Client: The target is a HIT family protein from the Rhizobium/Agrobacterium group: MNFEDDCIFCRITSRRSPALIVYESTHFICFFPIKPDVYGHILIVSRNHYPDLEHSPPDIGSDLFATVRTLFDRCRKRIQATGFNLLAANGTSAGQSVDHLHFHFLPRLDNDGLDAWPVFPSISPNLTELFELLSGQDGDA

The starting minibinder is: SSKETLEEAKKNLEENFEEFKKKYPKAAKEYIELEKELGGGGIYIASKLSRKYGIKNIEKYIFL

Predicted starting complex, target first:
């Protein structure tokens, strides 16, 4: 069963906890956080409890991008957004704190004074070695 | 109505934040300090404190 009673996202997507739901798709329910980070911040949350992207259905990605296009079109036309950031954290090392597939949709307005990009320190990898490690066909290992 | 839904969700978040302070007092104290220092940053703070204190579903307490 793809429902966890102690998961706040499961409770919202099943209407057991209240939320302002602004859009729904085949795989996603989109609603406002009570404490947003930006004007128009929307959580895009999978209807079913998939712990991460790897455990989701193969067609979920096309539905995600259709959902994002719809939300951005609305934000562009209705709140004068000119761009958006789409943030995901998949896995503990990326900071995933809820094991329920979700994305942050952050509309951006011209001159909003915000920066969604962290500062990463410089690294100097051996790119040829890394390329050889990552670019082989699946199943060659 | 949407106004009633919002007020119910806000009330739930207030109750959940009181639970947060009781269950994870160090994390709640750090959340208050970080939010004040940063003037926001909910996504960042949720990620940081979840990892630091091993808190699942921290979003329930902070912004849901």
């Amino acid at each position: 069963m793809n429902f966890e009673d102690d998961c706040i996202f499961c409770r919202i997507t099943s209407r057991r906890s209240p939320a302002l739901i602004v859009y729904e798709s085949t795989h996603f329910i989109c609603f406002f956080p009570i404490k947003p980070d930006v004007y128009g911040h929307i959580l895009i949350v999978s209807r079913n409890h998939y712990p991460d992207l790897e455990h989701s259905p193969p067609d979920i990605g096309s539905d995600l991008f259709a959902t994002v296009r719809t939300l951005f079109d609305r934000c562009r036309k209705r709140i004068q957004a000119t761009g958006f950031n789409l943030l995901a954290a998949n896995g503990t090392s990326a900071g995933q704190s809820v094991d329920h597939l979700h994305f942050h949709f952050l509309p951006r307005l011209d001159n909003d004074g915000l920066d969604a990009w962290p500062v990463f320190p410089s690294i100097s990898p051996n790119l040829t070695e890394l390329f050889e490690l990552l670019s082989g066909q699946d199943g060659d290992a | 109505s949407s106004k009633e839904t919002l007020e119910e969700a806000k009330k739930n978040l207030e109750e959940n934040f009181e639970e947060f302070k009781k269950k994870y007092p160090k994390a709640a104290k750090e959340y208050i300090e970080l939010e004040k220092e940063l003037g926001g940053g909910g996504i960042y703070i949720a990620s940081k404190l979840s990892r630091k204190y091993g808190i699942k579903n921290i979003e329930k307490y902070i912004f849901l």

Consultant: Every structure and effect on binding here comes from computation, not experiment.

Client: The binder's Leu13, in helix 1, packs against the target's Ile34 and Lys35. With histidine in its place, how would the binder fare?

Consultant: Likely better than the start, so this becomes the working design. Histidine touches the same two residues, so its contacts don't explain the gain.

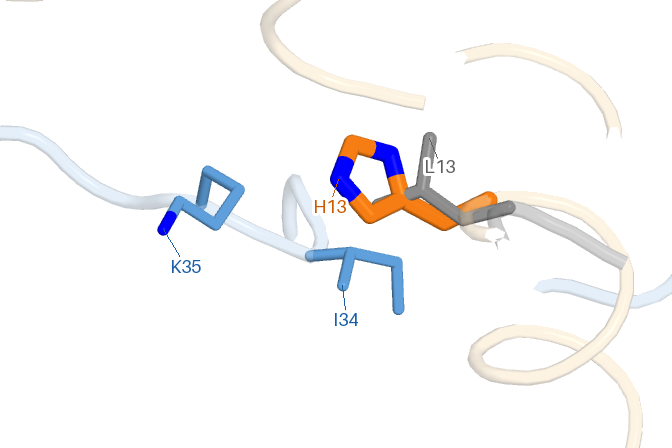
Histidine in place of Leu13 beside target Ile34 and Lys35, with the old side chain gray, the new one orange and target residues blue. Throughout, dashed lines are the polar contacts of just the one model drawn; the discussion ignores those that don't recur across predictions.

Client: Our Glu59, in helix 4, hydrogen-bonds to the target's Ser97, His102 and His104. How does a variant with tyrosine there compare?

Consultant: It is predicted to fare about equally, so glutamate stays. Tyrosine bonds to both histidines and packs on Phe9, Leu43 and Val98, perhaps offsetting the lost bonds to Ser97.

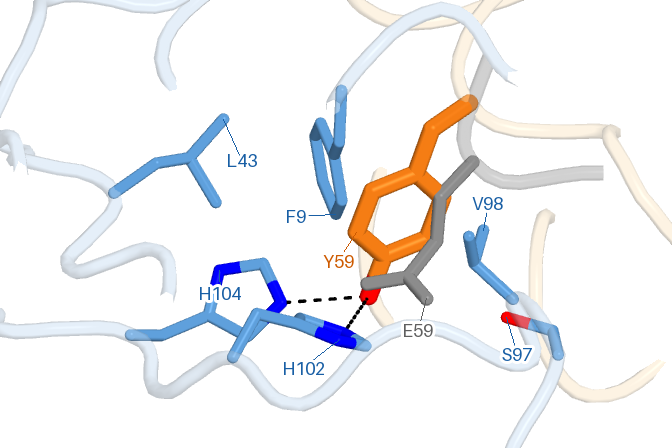
Tyrosine in place of Glu59, with target Phe9, Ser97, His102 and His104.

Client: Our loop residue Asn57 pairs backbone to backbone with the target's Ser97. Glutamine in its place: tighter, looser or the same?

Consultant: Tighter, by prediction, and it joins the working design. Glutamine keeps that pairing, hydrogen-bonds to the backbone of Asp6 and Ile8, and packs on Val98. Its extra carbon probably gives the amide the reach it needs.

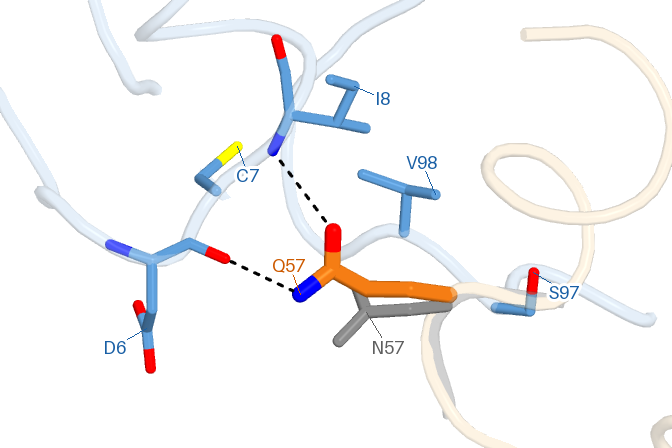
Glutamine in place of Asn57, with target Asp6, Ile8, Ser97 and Val98.

Client: Our Lys60, in helix 4, rests against the target's Ile8. What would glutamine do there?

Consultant: Likely far worse than the working design. It still touches Ile8, but our Gln57 loses its contacts with Asp6, Ile8 and Val98. Lysine may help hold that neighboring loop in position.

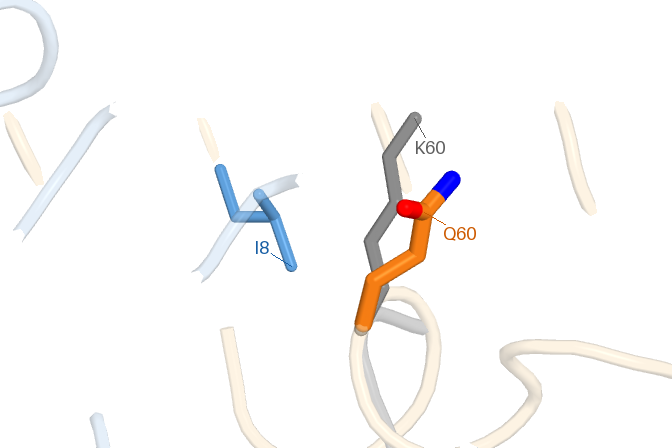
Glutamine in place of Lys60, beside target Ile8.

Client: Our Ser2 grazes the target's Leu20, Thr5 packs on Pro18, Ala19 and Leu20, and Phe63 packs on Pro33, His41 and His104. How do alanine, leucine and tyrosine in their respective places fare together?

Consultant: They fare worse in the prediction. Ala2 changes little, and Leu5 keeps only Leu20. Tyr63 gains a hydrogen bond to Asp37 but loses His41 and a backbone bond to Lys35. No single substitution can be blamed.

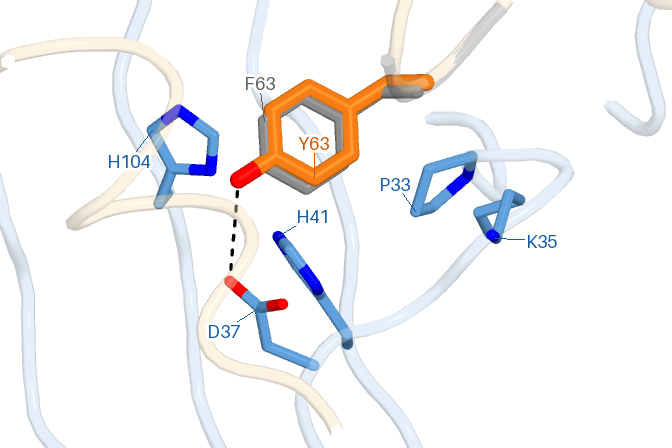
Tyrosine in place of Phe63, with target Pro33, Asp37, His41 and His104.

Client: Our Glu8, in helix 1, lies against the target's Pro18. Your verdict on lysine in its place?

Consultant: Predicted binding is about the same, so we keep glutamate. Lysine also packs on Pro18, suggesting that this contact depends on the side chain's carbon stretch more than its charge.

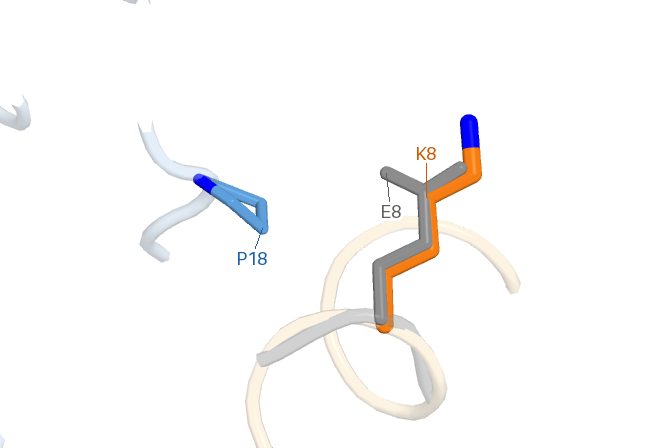
Lysine in place of Glu8, beside target Pro18.

Client: Suppose we put proline in place of Ser2, lysine in place of Arg51 and asparagine in place of Gln57. The serine grazes the target's Leu20, the arginine bonds to Ser93's backbone, and the glutamine reaches Asp6, Ile8 and Val98.

Consultant: Likely worse than the working design. Pro2 still just brushes Leu20, Lys51 loses the Ser93 bond, and Asn57 keeps only its backbone pairing with Ser97. That fits the earlier advantage of glutamine, though the three effects can't be separated.

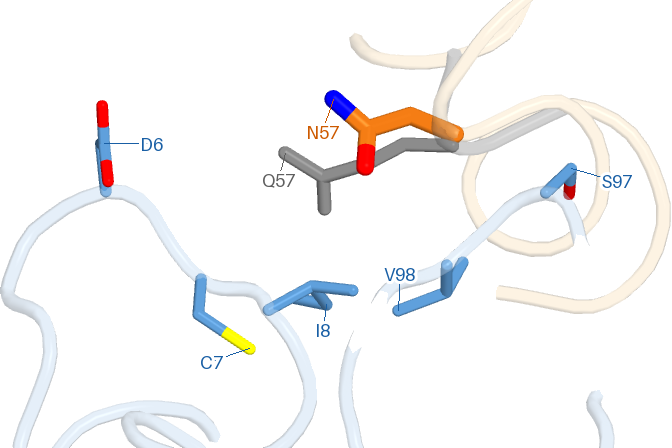
Asparagine in place of Gln57, with target Asp6, Ile8, Ser97 and Val98.

Client: Our Gly42, in helix 3, hydrogen-bonds through its backbone to the target's Asp37. How does asparagine compare?

Consultant: It is computed to fare about equally and isn't kept. Asparagine adds a side-chain bond to Asp37, but our Glu59 loses contact with His102 and His104, so gains and losses may cancel.

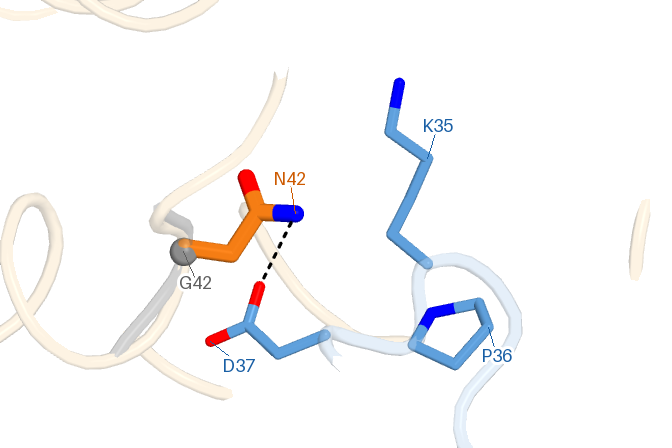
Asparagine in place of Gly42, with target Lys35, Pro36 and Asp37.

Client: Our Arg51 bonds to the target's Ser93, Phe63 lies on Pro33, His41 and His104, and the terminal Leu64 packs on Ile8, Phe9 and Ile12. With isoleucine, tryptophan and glycine there, respectively, is binding tighter, looser or unchanged?

Consultant: Much looser, as modelled. Ile51 trades its hydrogen bond for packing on Gly95. Trp63 reaches Leu43 but loses the backbone bonds to Ile34 and Lys35, and Gly64 has no side chain to cover the hydrophobic patch. Any of these could contribute.

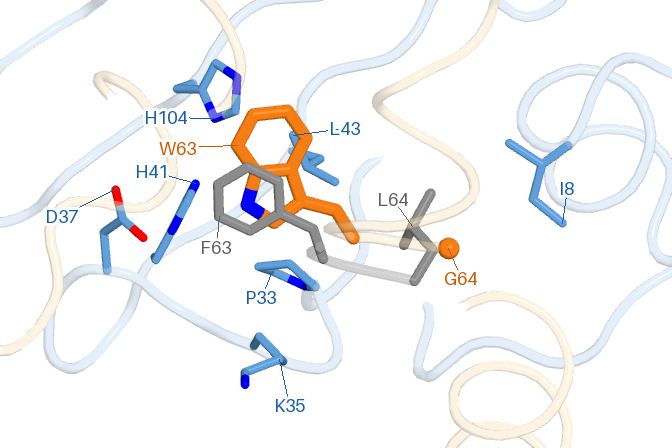
Tryptophan in place of Phe63 and glycine in place of Leu64, with target Ile8, Pro33, Leu43 and His104.

Client: Our Glu59 hydrogen-bonds to the target's His102 and His104. How would the binder do with glutamine instead?

Consultant: Likely worse. Glutamine keeps the His102 bond and touches Phe9 but loses His104, while our Gln57 loses several contacts. Glutamate and tyrosine each bonded to both histidines, which may be why they did better.

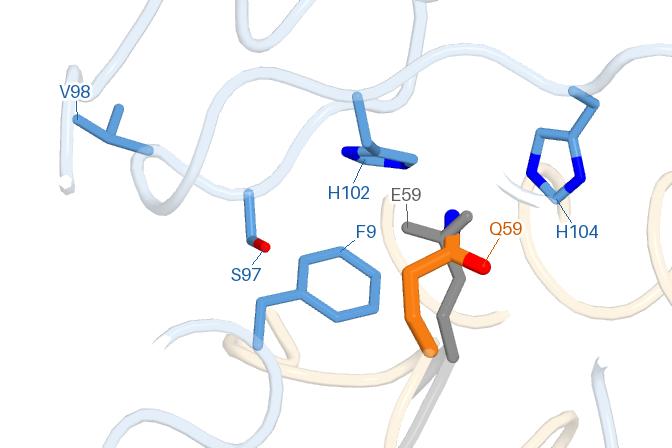
Glutamine in place of Glu59, with target Phe9, His102 and His104.

Client: Our Tyr31, in helix 2, skims the target's Lys35, Phe63 covers Pro33, His41 and His104, and Leu64 meets Ile8, Phe9 and Ile12. How do phenylalanine, aspartate and isoleucine fare in those respective places?

Consultant: The variant is expected to fare worse. Phe31 makes no lasting contact, Ile64 loses Ile12, and Asp63 keeps the backbone bonds but none of the ring's packing. Less nonpolar contact is a plausible cause, though no substitution is isolated.

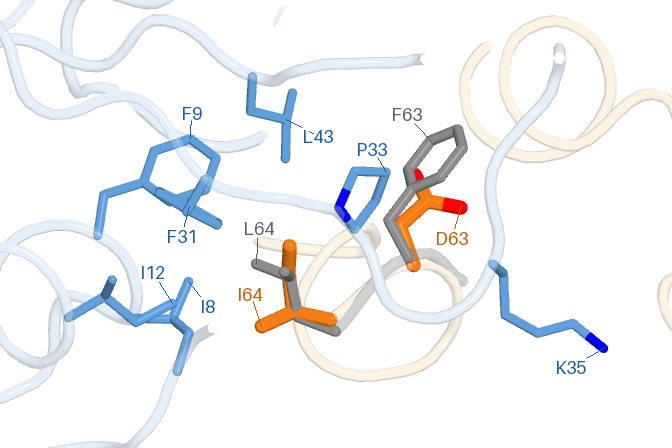
Isoleucine in place of Leu64 and aspartate in place of Phe63, with target Ile8, Phe9, Ile12 and Pro33.

Client: Our Lys10 touches the target's Ile34, Gly42 bonds to Asp37, and Phe63 sits on Pro33, His41 and His104. What is the verdict on glutamate, asparagine and tyrosine there, respectively?

Consultant: Tighter in the prediction, and all three enter the working design. Glu10 still touches Ile34, Asn42 adds a bond to Lys35's backbone, and Tyr63 packs on Lys35 and hydrogen-bonds to His104. Our residues 50, 55 and 57 also gain bonds to Ser97. Asparagine alone was neutral and tyrosine appeared in a poorer variant, so the credit goes to the combination.

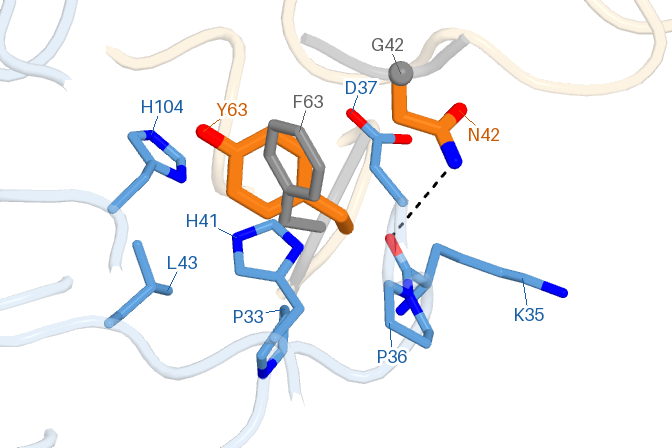
Tyrosine in place of Phe63 and asparagine in place of Gly42, with target Pro33, Lys35, Asp37 and His104.

Client: Our Ser47, in helix 3, only brushes the target's Ala94 and Gly95. How would alanine do?

Consultant: Likely on par with the working design, so serine stays. Alanine just grazes Gly95, and the hydroxyl apparently contributes little here.

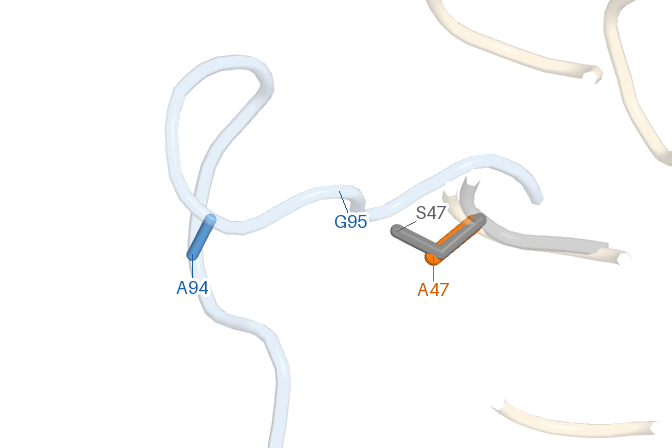
Alanine in place of Ser47, with target Ala94 and Gly95.

Client: Our Leu64 nestles against the target's Ile8, Phe9 and Ile12. How does methionine compare?

Consultant: It is predicted to fare worse. Methionine trades Phe9 for Phe31, and our Tyr63 loses its bond to His104. Leucine's shape may suit this patch better than a longer, flexible chain.

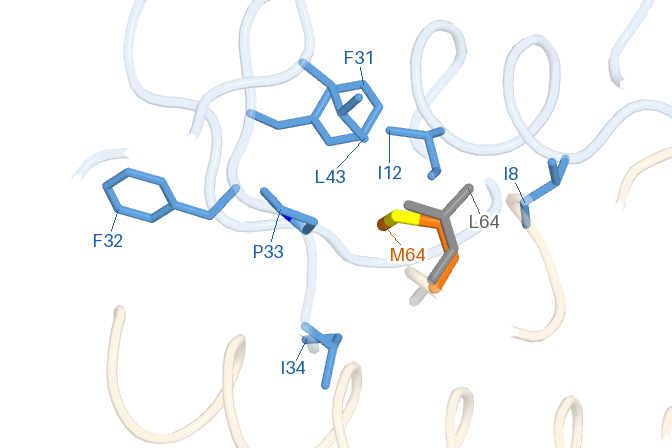
Methionine in place of Leu64, with target Ile8, Ile12 and Phe31.

Client: Our Leu6 packs on the target's Leu20, Ile55 bonds through its backbone to Ser97, and Leu64 covers Ile8, Phe9 and Ile12. Tyrosine, glutamine and phenylalanine in those respective places: tighter, looser or the same?

Consultant: Looser, by prediction. Tyr6 keeps Leu20, and Gln55 bonds to Gln96's backbone instead of Ser97. Phe64 spreads onto Ala19, Phe31, Pro33 and Ile34 but leaves Phe9, while our Ala9 and Glu10 lose Ile34. The ring may crowd helix 1, though the other substitutions could be responsible.

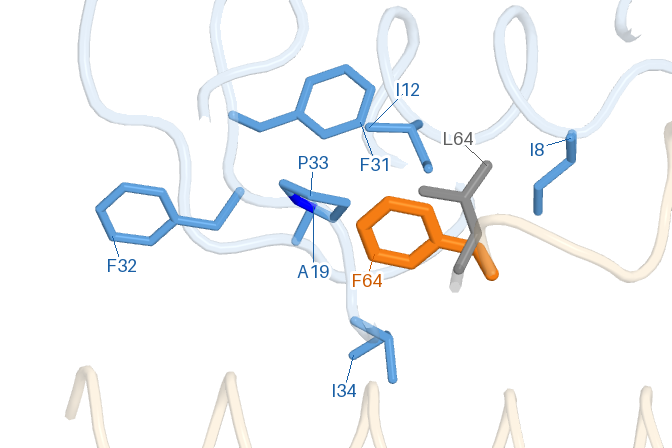
Phenylalanine in place of Leu64, with target Ile8, Ala19, Phe31, Pro33 and Ile34.

Client: Our loop residue Lys56 forms a salt bridge with the target's Asp99. What if it were glutamate?

Consultant: Likely worse than the working design. The bridge disappears, and glutamate merely skims Ser97. A negative charge probably sits poorly near Asp99.

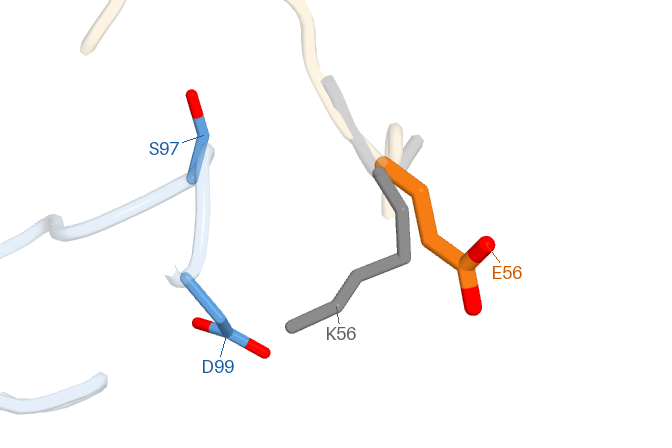
Glutamate in place of Lys56, with target Ser97 and Asp99.

Client: Our His13 packs against the target's Ile34 and Lys35. How does leucine in its place fare?

Consultant: It fares better in the prediction and is kept. Leucine touches the same pair, while our Thr5 regains Pro18 and Arg51 packs on Gly95. The opposite substitution also helped earlier, so the effect may depend on the surrounding design; these contacts don't settle it.

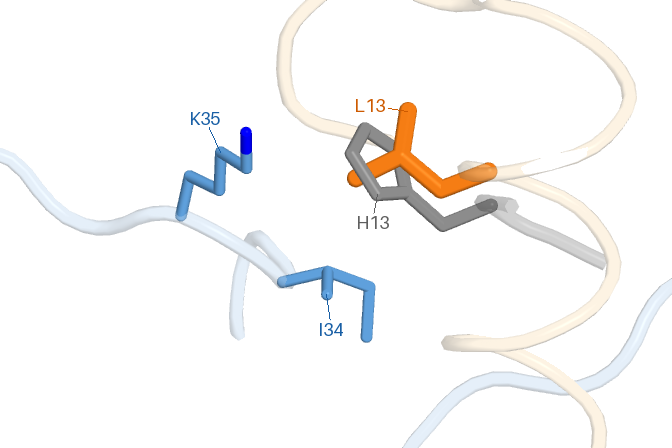
Leucine in place of His13, beside target Ile34 and Lys35.

Client: Which design comes out best overall?

Consultant: That last variant, predicted to be far better than the start, with a confidently modelled interface. It carries glutamate in place of Lys10, asparagine in place of Gly42, glutamine in place of Asn57 and tyrosine in place of Phe63: SSKETLEEAEKNLEENFEEFKKKYPKAAKEYIELEKELGGGNIYIASKLSRKYGIKQIEKYIYL

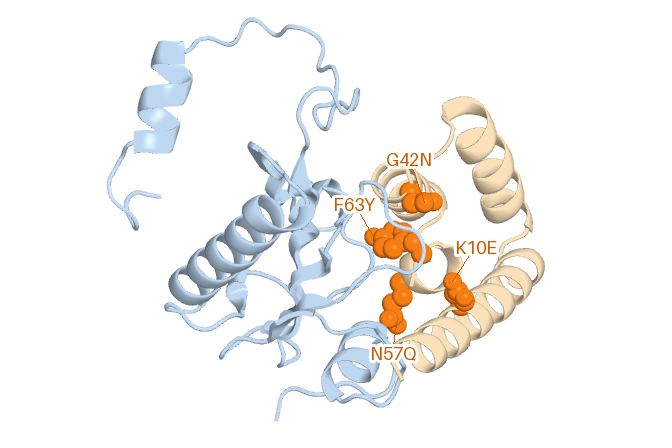
The final complex, with the target pale blue, the binder pale orange and side chains that differ from the start as orange spheres.

Client: So what does this target want from a binder?

Consultant: The predictions favor a well-anchored loop and tail. That means binder Lys56 opposite target Asp99, Gln57 reaching the backbone of Asp6 and Ile8, Lys60 against Ile8, and glutamate or tyrosine at 59 near Ser97 and the histidines. They favor phenylalanine or tyrosine at binder position 63, over Pro33 and His104, and leucine at 64, against Ile8 and Phe9.

Binder helix 1 covers the target's Pro18 to Leu20 and Ile34, and our Ile43 packs on His41, His104 and Leu106, though it was never varied. Binder positions 8 and 47 appear tolerant. The predictions argue against a negative charge at 56, a shorter amide at 57, glutamine at 59 or 60, and methionine at 64, and, less certainly, against stripping away the nonpolar side chains at 63 and 64.